# A minibinder on the helices and loops of L-aspartate-beta-decarboxylase

The binder covers a stretch of L-aspartate-beta-decarboxylase, from Pseudomonadota, where helices flank exposed loops that offer both nonpolar side chains and backbone hydrogen bonds. Nothing here has been assayed: all structures and effects on binding are a model's predictions.

Target sequence: MDLEDNYKEACKRIIRERFNTLYENMGITVEEDKDRVDYYTLLELDTLGGKLYGDEFVEWFKASNKGKDFLFRLAHETGVILLPGKGFDVVHASVRVSLANLTHHEYELIGRETRRVLDEYFQEFMAQ

Starting binder, 63 residues: SLDRPLIPGFDRGSIPLPDGRTIILAQPADPASRAEQRRLVREVIRRFPDVAPAFRRALELLQ

The predicted pose of the binder on its target:
């Protein structure tokens, strides 16, 4: 195996580890695709909300248009800056996390802070 | 080390600030997404006066 192949395999392993760290720290089990590794992971907030809190929360979250504000609330409360899932000018309940450039600890933090902000929305749903 | 950026020339996205906060930027790999991230930071600055000085400082350090 030449140096380029070793480098590619090391990158895939690092991306997979970062992916796992992120989702583990959100407390979410996601099926791993070891054959496909992207430099980004897409967080579909409706899907995550359904897994964490159930369908009634998701209906409320959509009807209240909370996905539109998620990125800004996360940045405001935590300092974590992610990306819109499908572009800045498109309003969607999804966000992208780059797996290319942060440390293991930083992916732990992003996972925990993302989950904490989602839990805050859930508390608002329950208090309504 | 498994804690390295995977794209050459790409800076770390963690910026400590004087108020004890840390701005964490999951920086994108491509120029278009980097521009999109800068747009997001500017919008945070516009929306939230209480954090605007810290985020403006972070934006300046990234330029």

The binder's long opening loop runs from the target's Ile14 and Arg18, past Ala100, to pair with the backbone of Gly79 and Ile81. Two binder helices then cover the target's Phe72, Ala75, His76 and Leu83. Each round mutates the working design, the best binder so far, and is compared with it.

## The surface from His76 to Leu83

In round 1, given Arg21→Met, Asp30→Glu, Val51→Leu and Phe55→Val, predicted binding drops sharply. No reliable bound arrangement emerges, so explanations are tentative. Methionine cannot make Arg21's side-chain hydrogen bond to the backbone of the target's His76, and valine may be too short to replace Phe55 against the target's Ala75 and Ile81. The starting binder stays.

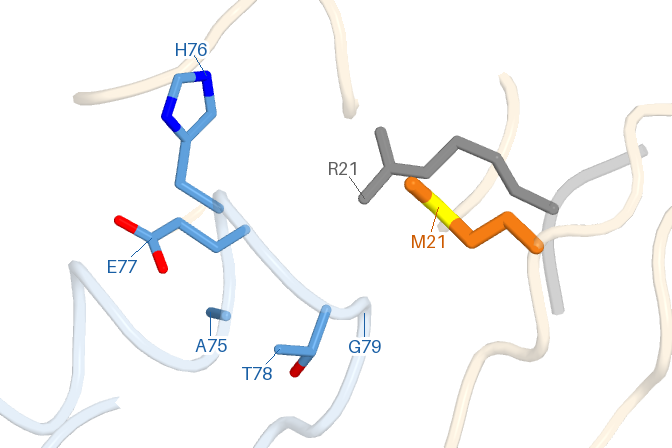
Arg21→Met near the target's His76 to Gly79, with the old side chain gray, the new one orange and target residues blue. Only one of the repeated predictions is pictured each time, with dashes for its possible hydrogen bonds; a bond that most other predictions lack is treated as absent in the text.

Under round 2's Ile7→Glu, Arg21→Asn, Gln37→Met and Leu40→Thr, predicted affinity moves upward. Ile7 only grazed the target's Ala100, whereas Glu7 lies against Tyr39 and Ala100 and bonds through its backbone to Asn101. Asn21 shifts its hydrogen bond to the backbone of the target's Glu77 and touches Thr78.

On the first helix, Met37 keeps glutamine's contacts with the target's Ile81 and Leu83, and its nonpolar chain plausibly suits them better. Thr40 still meets the target's Leu71 but exchanges Phe88 for Phe72. The credit cannot be divided, and all four mutations enter the working design.

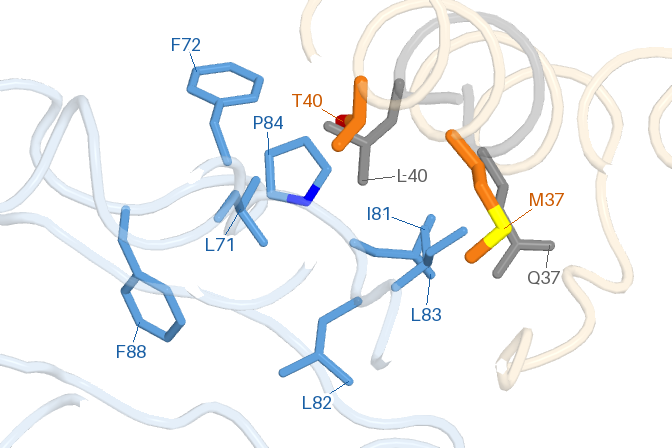
Leu40→Thr and Gln37→Met beside the target's Leu71, Phe72, Ile81, Leu83 and Phe88.

With Asp11→Asn and Met37→Phe in round 3, the binder is predicted to hold about as tightly as the working design. Position 11 has no lasting target contact either way. Phe37 covers the target's Ile81 and Leu83 as methionine did, though the binder's Ile24 loses its backbone bond to Ile81. The patch seems to accept either large nonpolar group, and neither mutation is kept.

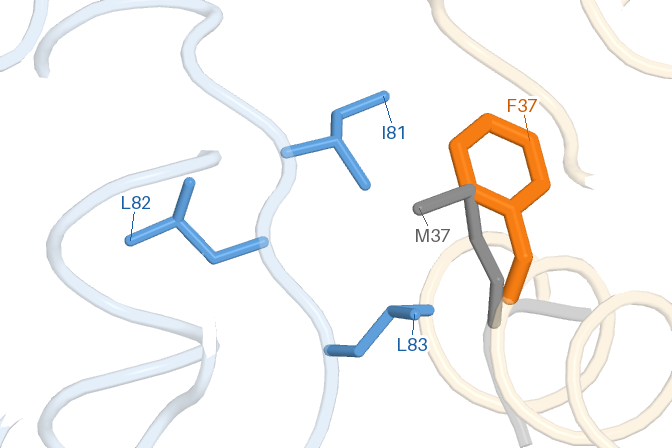
Met37→Phe next to the target's Ile81, Leu82 and Leu83.

## The binder's amino-terminal loop

Given Leu6→Phe and Ile24→Arg in round 4, modelled binding stays roughly level. Phe6 keeps the target's Ile15, Tyr39 and Ala100 and gains Cys11, but gives up Ile14 and the backbone bond to Ala100. Arg24 retains backbone pairing with the target's Gly79 and Ile81 and contact with Leu109, while leaving Leu102 and Glu106. Pairing through the backbone may explain why such a different side chain is tolerated. The working design stands.

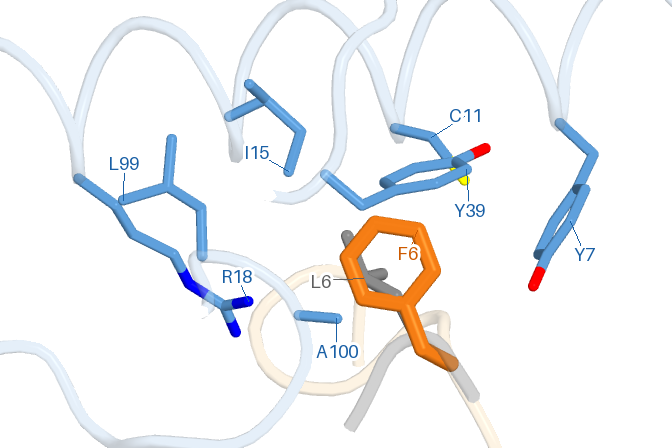
Leu6→Phe among the target's Cys11, Ile15, Tyr39 and Ala100.

Under Ser1→Ala and Glu43→Pro in round 5, computed affinity hardly moves. Alanine lacks the hydroxyl of Ser1, and the hydrogen bond to the target's His104 disappears. Pro43 touches the target's Phe72 as glutamate did, despite proline's tendency to disturb helices. Neither original side chain appears essential, but the mutations are not retained.

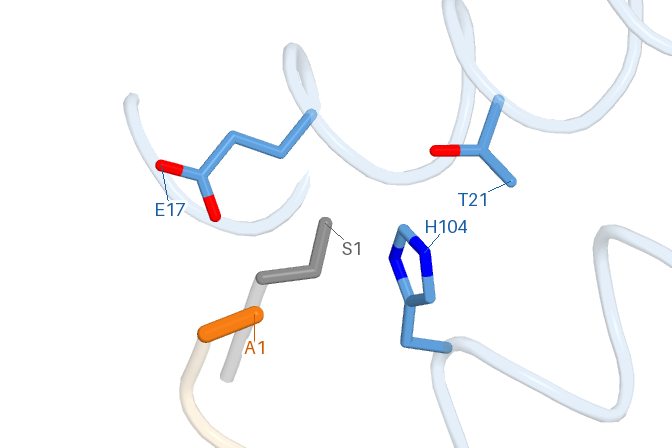
Ser1→Ala near the target's Glu17, Thr21 and His104.

## The helices over Phe72 and Ala75

Round 6 brings Val44→Ile and Glu60→Ala, and the binder is predicted to bind more tightly. Val44 in the first helix touched the target's Phe72; isoleucine, one carbon larger, also reaches Ala75. The binder's Ile24 meanwhile gains the target's Val80 and Ile110. Better filling of a nonpolar gap is a reasonable inference, although position 60, with no lasting target contact, could contribute through alanine's preference for helices. Both mutations are carried forward.

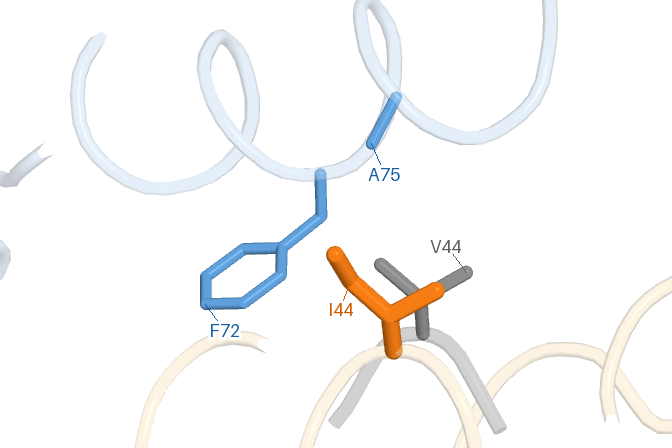
Val44→Ile beside the target's Phe72 and Ala75.

Given Gln27→Gly and Phe55→Glu in round 7, predicted binding falls steeply. Gln27 only skimmed the target's Ser98 and Asn101, and glycine makes a backbone bond to Asn101. In the second helix, Phe55 rested against the target's Ala75 and Ile81, which glutamate scarcely reaches. Replacing a ring with a charge at this nonpolar patch is the likelier cause, and the pair is discarded.

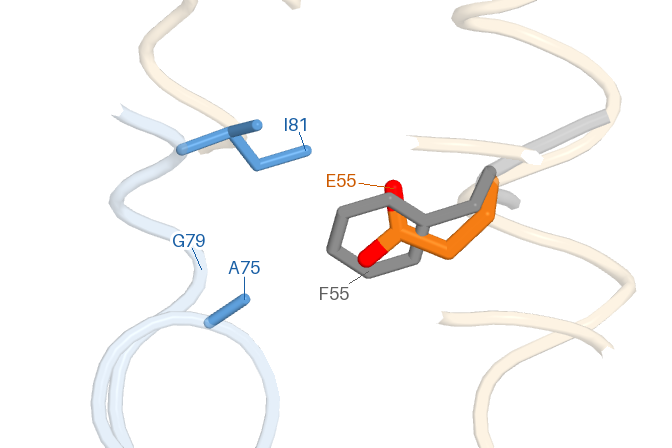
Phe55→Glu by the target's Ala75, Gly79 and Ile81.

## The loop that follows Gly79 and Ile81

Under Leu17→Gln and Ala26→Leu in round 8, expected affinity moves downward. Leu17's faint contact with the target's Thr78 and Gly79 vanishes. Ala26 sat against the target's Leu102, yet the larger leucine only brushes Leu102 and Ile81. The binder's amino terminus also loses hydrogen bonds to the target's Arg18 and His104. The loop may seat less well with extra bulk at 26 or a polar group at 17, and neither is adopted.

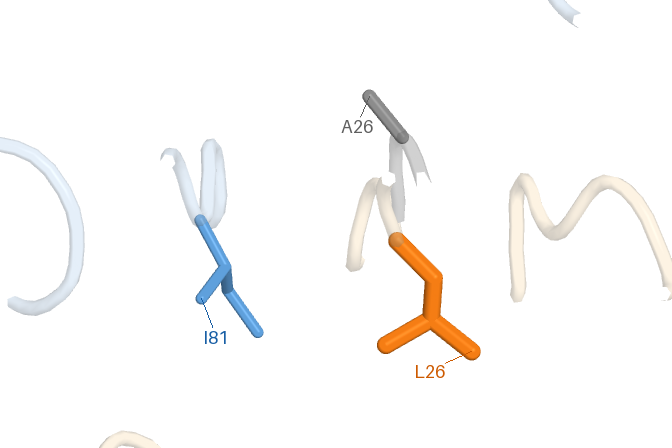
Ala26→Leu near the target's Ile81, with the old binder laid onto the new pose.

With Arg4→Glu, Glu7→Pro, Leu25→Phe and Phe48→Asn in round 9, the binder is predicted to bind far more loosely. Glu4 keeps its backbone bond to the target's Arg18 but leaves Ile14. Pro7 loses the target's Tyr39 and Asn101, while Phe25 meets Ile81 as leucine did. Between the helices, Asn48 hydrogen-bonds to the target's His76 but abandons Phe72. The new bond apparently cannot offset the combined losses, and the working design is unchanged.

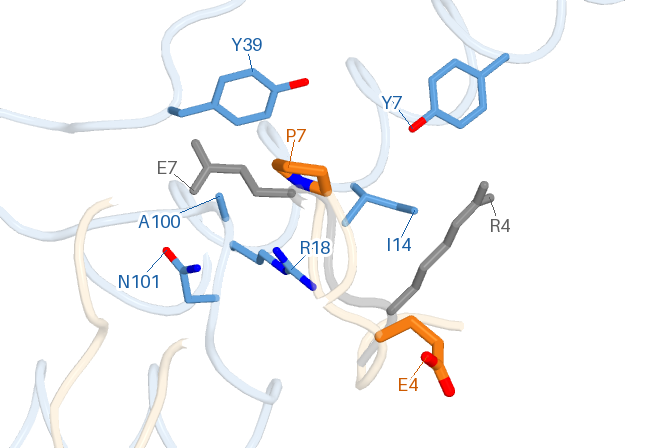
Arg4→Glu and Glu7→Pro near the target's Ile14, Arg18, Tyr39, Ala100 and Asn101.

Given Ile24→Leu and Pro28→Tyr in round 10, modelled binding drops heavily. Leu24 preserves the backbone pairing but loses the target's Leu102 and Ile110. Tyr28 keeps proline's contact with the target's Leu83 and adds hydrogen bonds to the backbone of Arg96 and Ser98, so local contacts explain the drop poorly. Since arginine was tolerated at 24, the loss of proline's rigidity is a plausible suspect. Both mutations are set aside.

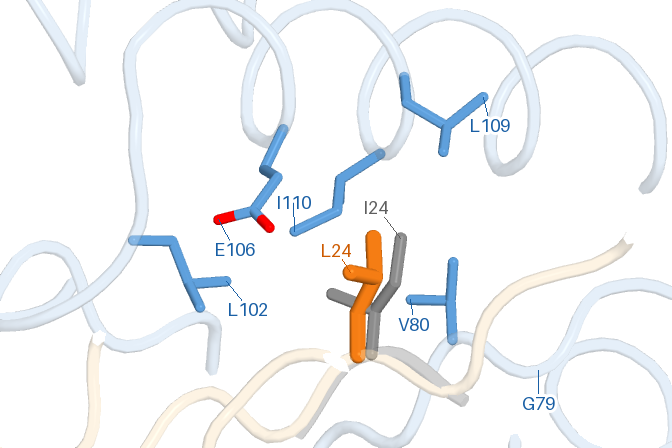
Ile24→Leu among the target's Val80, Leu102, Glu106, Leu109 and Ile110.

Under Asp19→Asn and Gln27→Gly in round 11, predicted affinity moves upward. Asp19 hardly reached the target's Glu77; asparagine sheds a charge that glutamate would repel and hydrogen-bonds to its backbone. Gly27 makes only glancing contacts, while the binder's Glu7 trades its bond to the target's Asn101 for backbone pairing with Ala100. Both mutations join the working design. Glycine's presence in this gain also points to Glu55 as the liability in round 7.

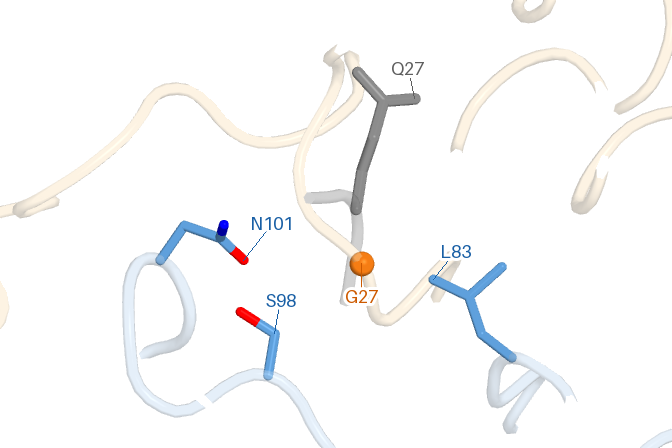
Gln27→Gly near the target's Leu83, Ser98 and Asn101.

## Phe72, His76 and the neighbouring loops

With Met37→Ala and Phe48→Thr in round 12, the binder is expected to hold much more loosely. Alanine leaves the target's Ile81 and scarcely reaches Leu83. Threonine keeps the target's His76 but loses Phe72. Both mutations remove nonpolar surface, which probably accounts for the decline, and neither is kept.

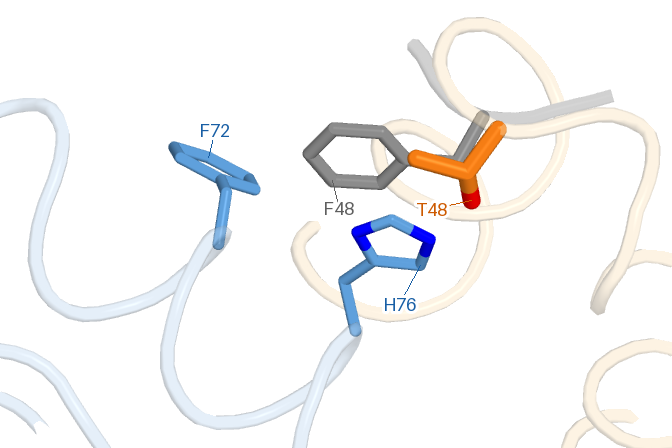
Phe48→Thr beside the target's Phe72 and His76.

Given Ile23→Tyr and Phe48→Tyr in round 13, computed binding drops markedly. Tyr23 adds the target's Gly79 to its Ile81 contact, and Tyr48 retains both Phe72 and His76. These contacts do not explain the result. Extra bulk or a poorly accommodated hydroxyl may shift the binder, whose Glu7 and Asn19 lose their hydrogen bonds to the target. The working design stays.

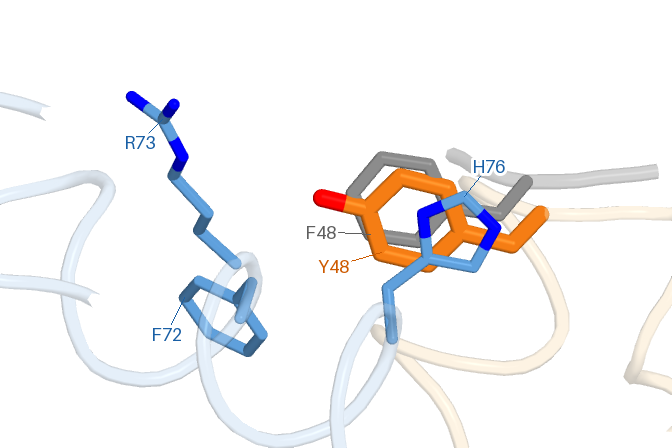
Phe48→Tyr by the target's Phe72, Arg73 and His76.

Under Glu7→Ser, Leu17→Val, Ile23→Phe and Phe48→Leu in round 14, predicted affinity moves far downward. Ser7 leaves the target's Tyr39 and Ala100, Val17 loses leucine's faint contacts, and Leu48 keeps His76 without reaching Phe72. Phe23, like tyrosine, spreads onto the target's Gly79, and the binder's Asn19 again loses its bond to Glu77. A ring at 23 may displace that part of the loop, though no mutation is isolated. None is retained.

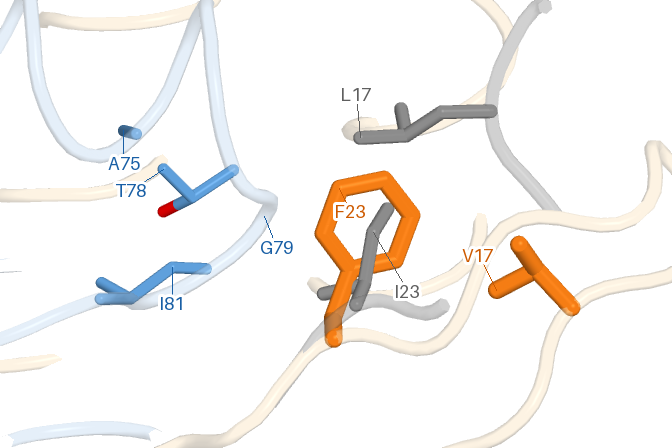
Ile23→Phe and Leu17→Val near the target's Ala75, Thr78, Gly79 and Ile81.

With Glu7→Pro and Arg47→Tyr in round 15, the binder is predicted to bind more loosely. Proline still touches the target's Tyr39 and Ala100 but, lacking an amide hydrogen, loses backbone pairing with Ala100. At the end of the first helix, Arg47 formed a salt bridge with the target's Asp69 and lay against Phe72; tyrosine does neither. Either loss could matter, and both mutations are dropped.

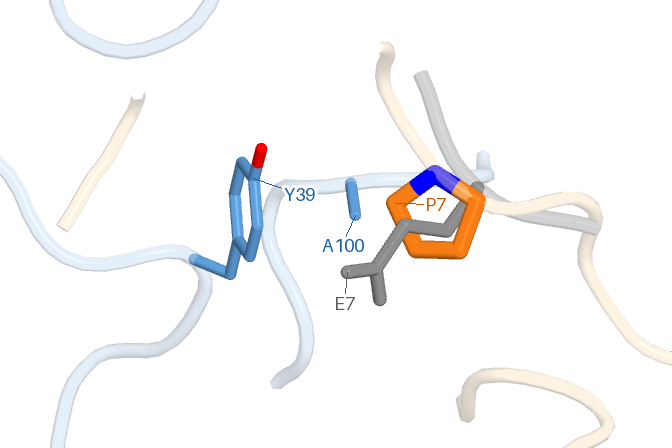
Glu7→Pro beside the target's Tyr39 and Ala100.

Given Asn21→Gln and Phe48→Asn in round 16, modelled binding falls sharply. The longer Gln21 still touches the target's Thr78 but no longer bonds to its backbone. Asn48 again gains a hydrogen bond to the target's His76 while losing Phe72, which seems a poor exchange. The working design stands.

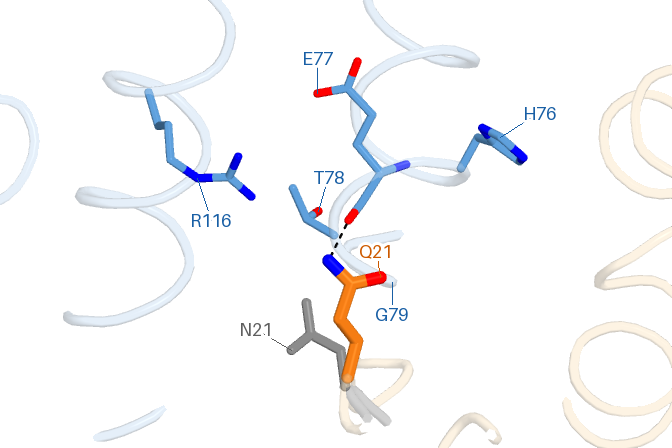
Asn21→Gln near the target's His76, Glu77, Thr78 and Gly79.

## The whole interface

The best design is that of round 11, carrying Ile7→Glu, Asp19→Asn, Arg21→Asn, Gln27→Gly, Gln37→Met, Leu40→Thr, Val44→Ile and Glu60→Ala. It is predicted to bind far better than the starting binder, through a confidently modelled interface.

Final sequence: SLDRPLEPGFDRGSIPLPNGNTIILAGPADPASRAEMRRTVREIIRRFPDVAPAFRRALALLQ

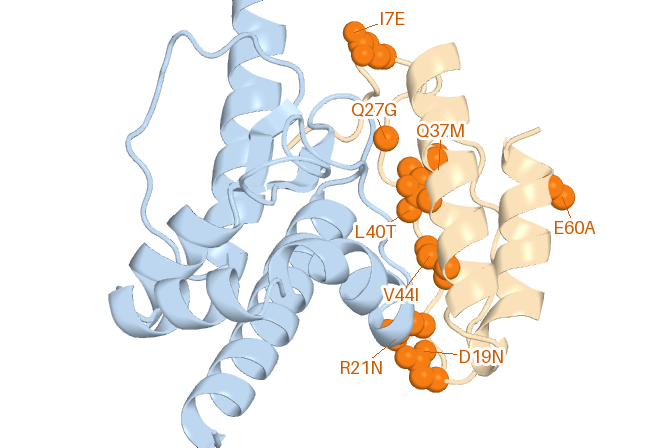
The final complex, with the target pale blue, the binder pale orange and side chains that differ from the start as orange spheres.

The predictions favor nonpolar cover for the target's Phe72, Ala75, His76, Ile81 and Leu83: methionine or phenylalanine at binder position 37, isoleucine at 44, and phenylalanine at 48 and 55. Every design that replaces Phe48 or Phe55 fares far worse, although always with other mutations present.

Along the loop, they favor backbone pairing from binder positions 6 and 7 to the target's Ala100, and from 24 and 26 to its Gly79–Ile81 segment, with a large nonpolar side chain at 6. Short, neutral amides at 19 and 21 suit the backbone of the target's Glu77 and Thr78, and the binder's Arg47 complements Asp69.

With the same caution about combined mutations, they argue against proline or serine at binder position 7, rings at 23, bulk at 26, tyrosine for Pro28, alanine at 37 and a charge at 55.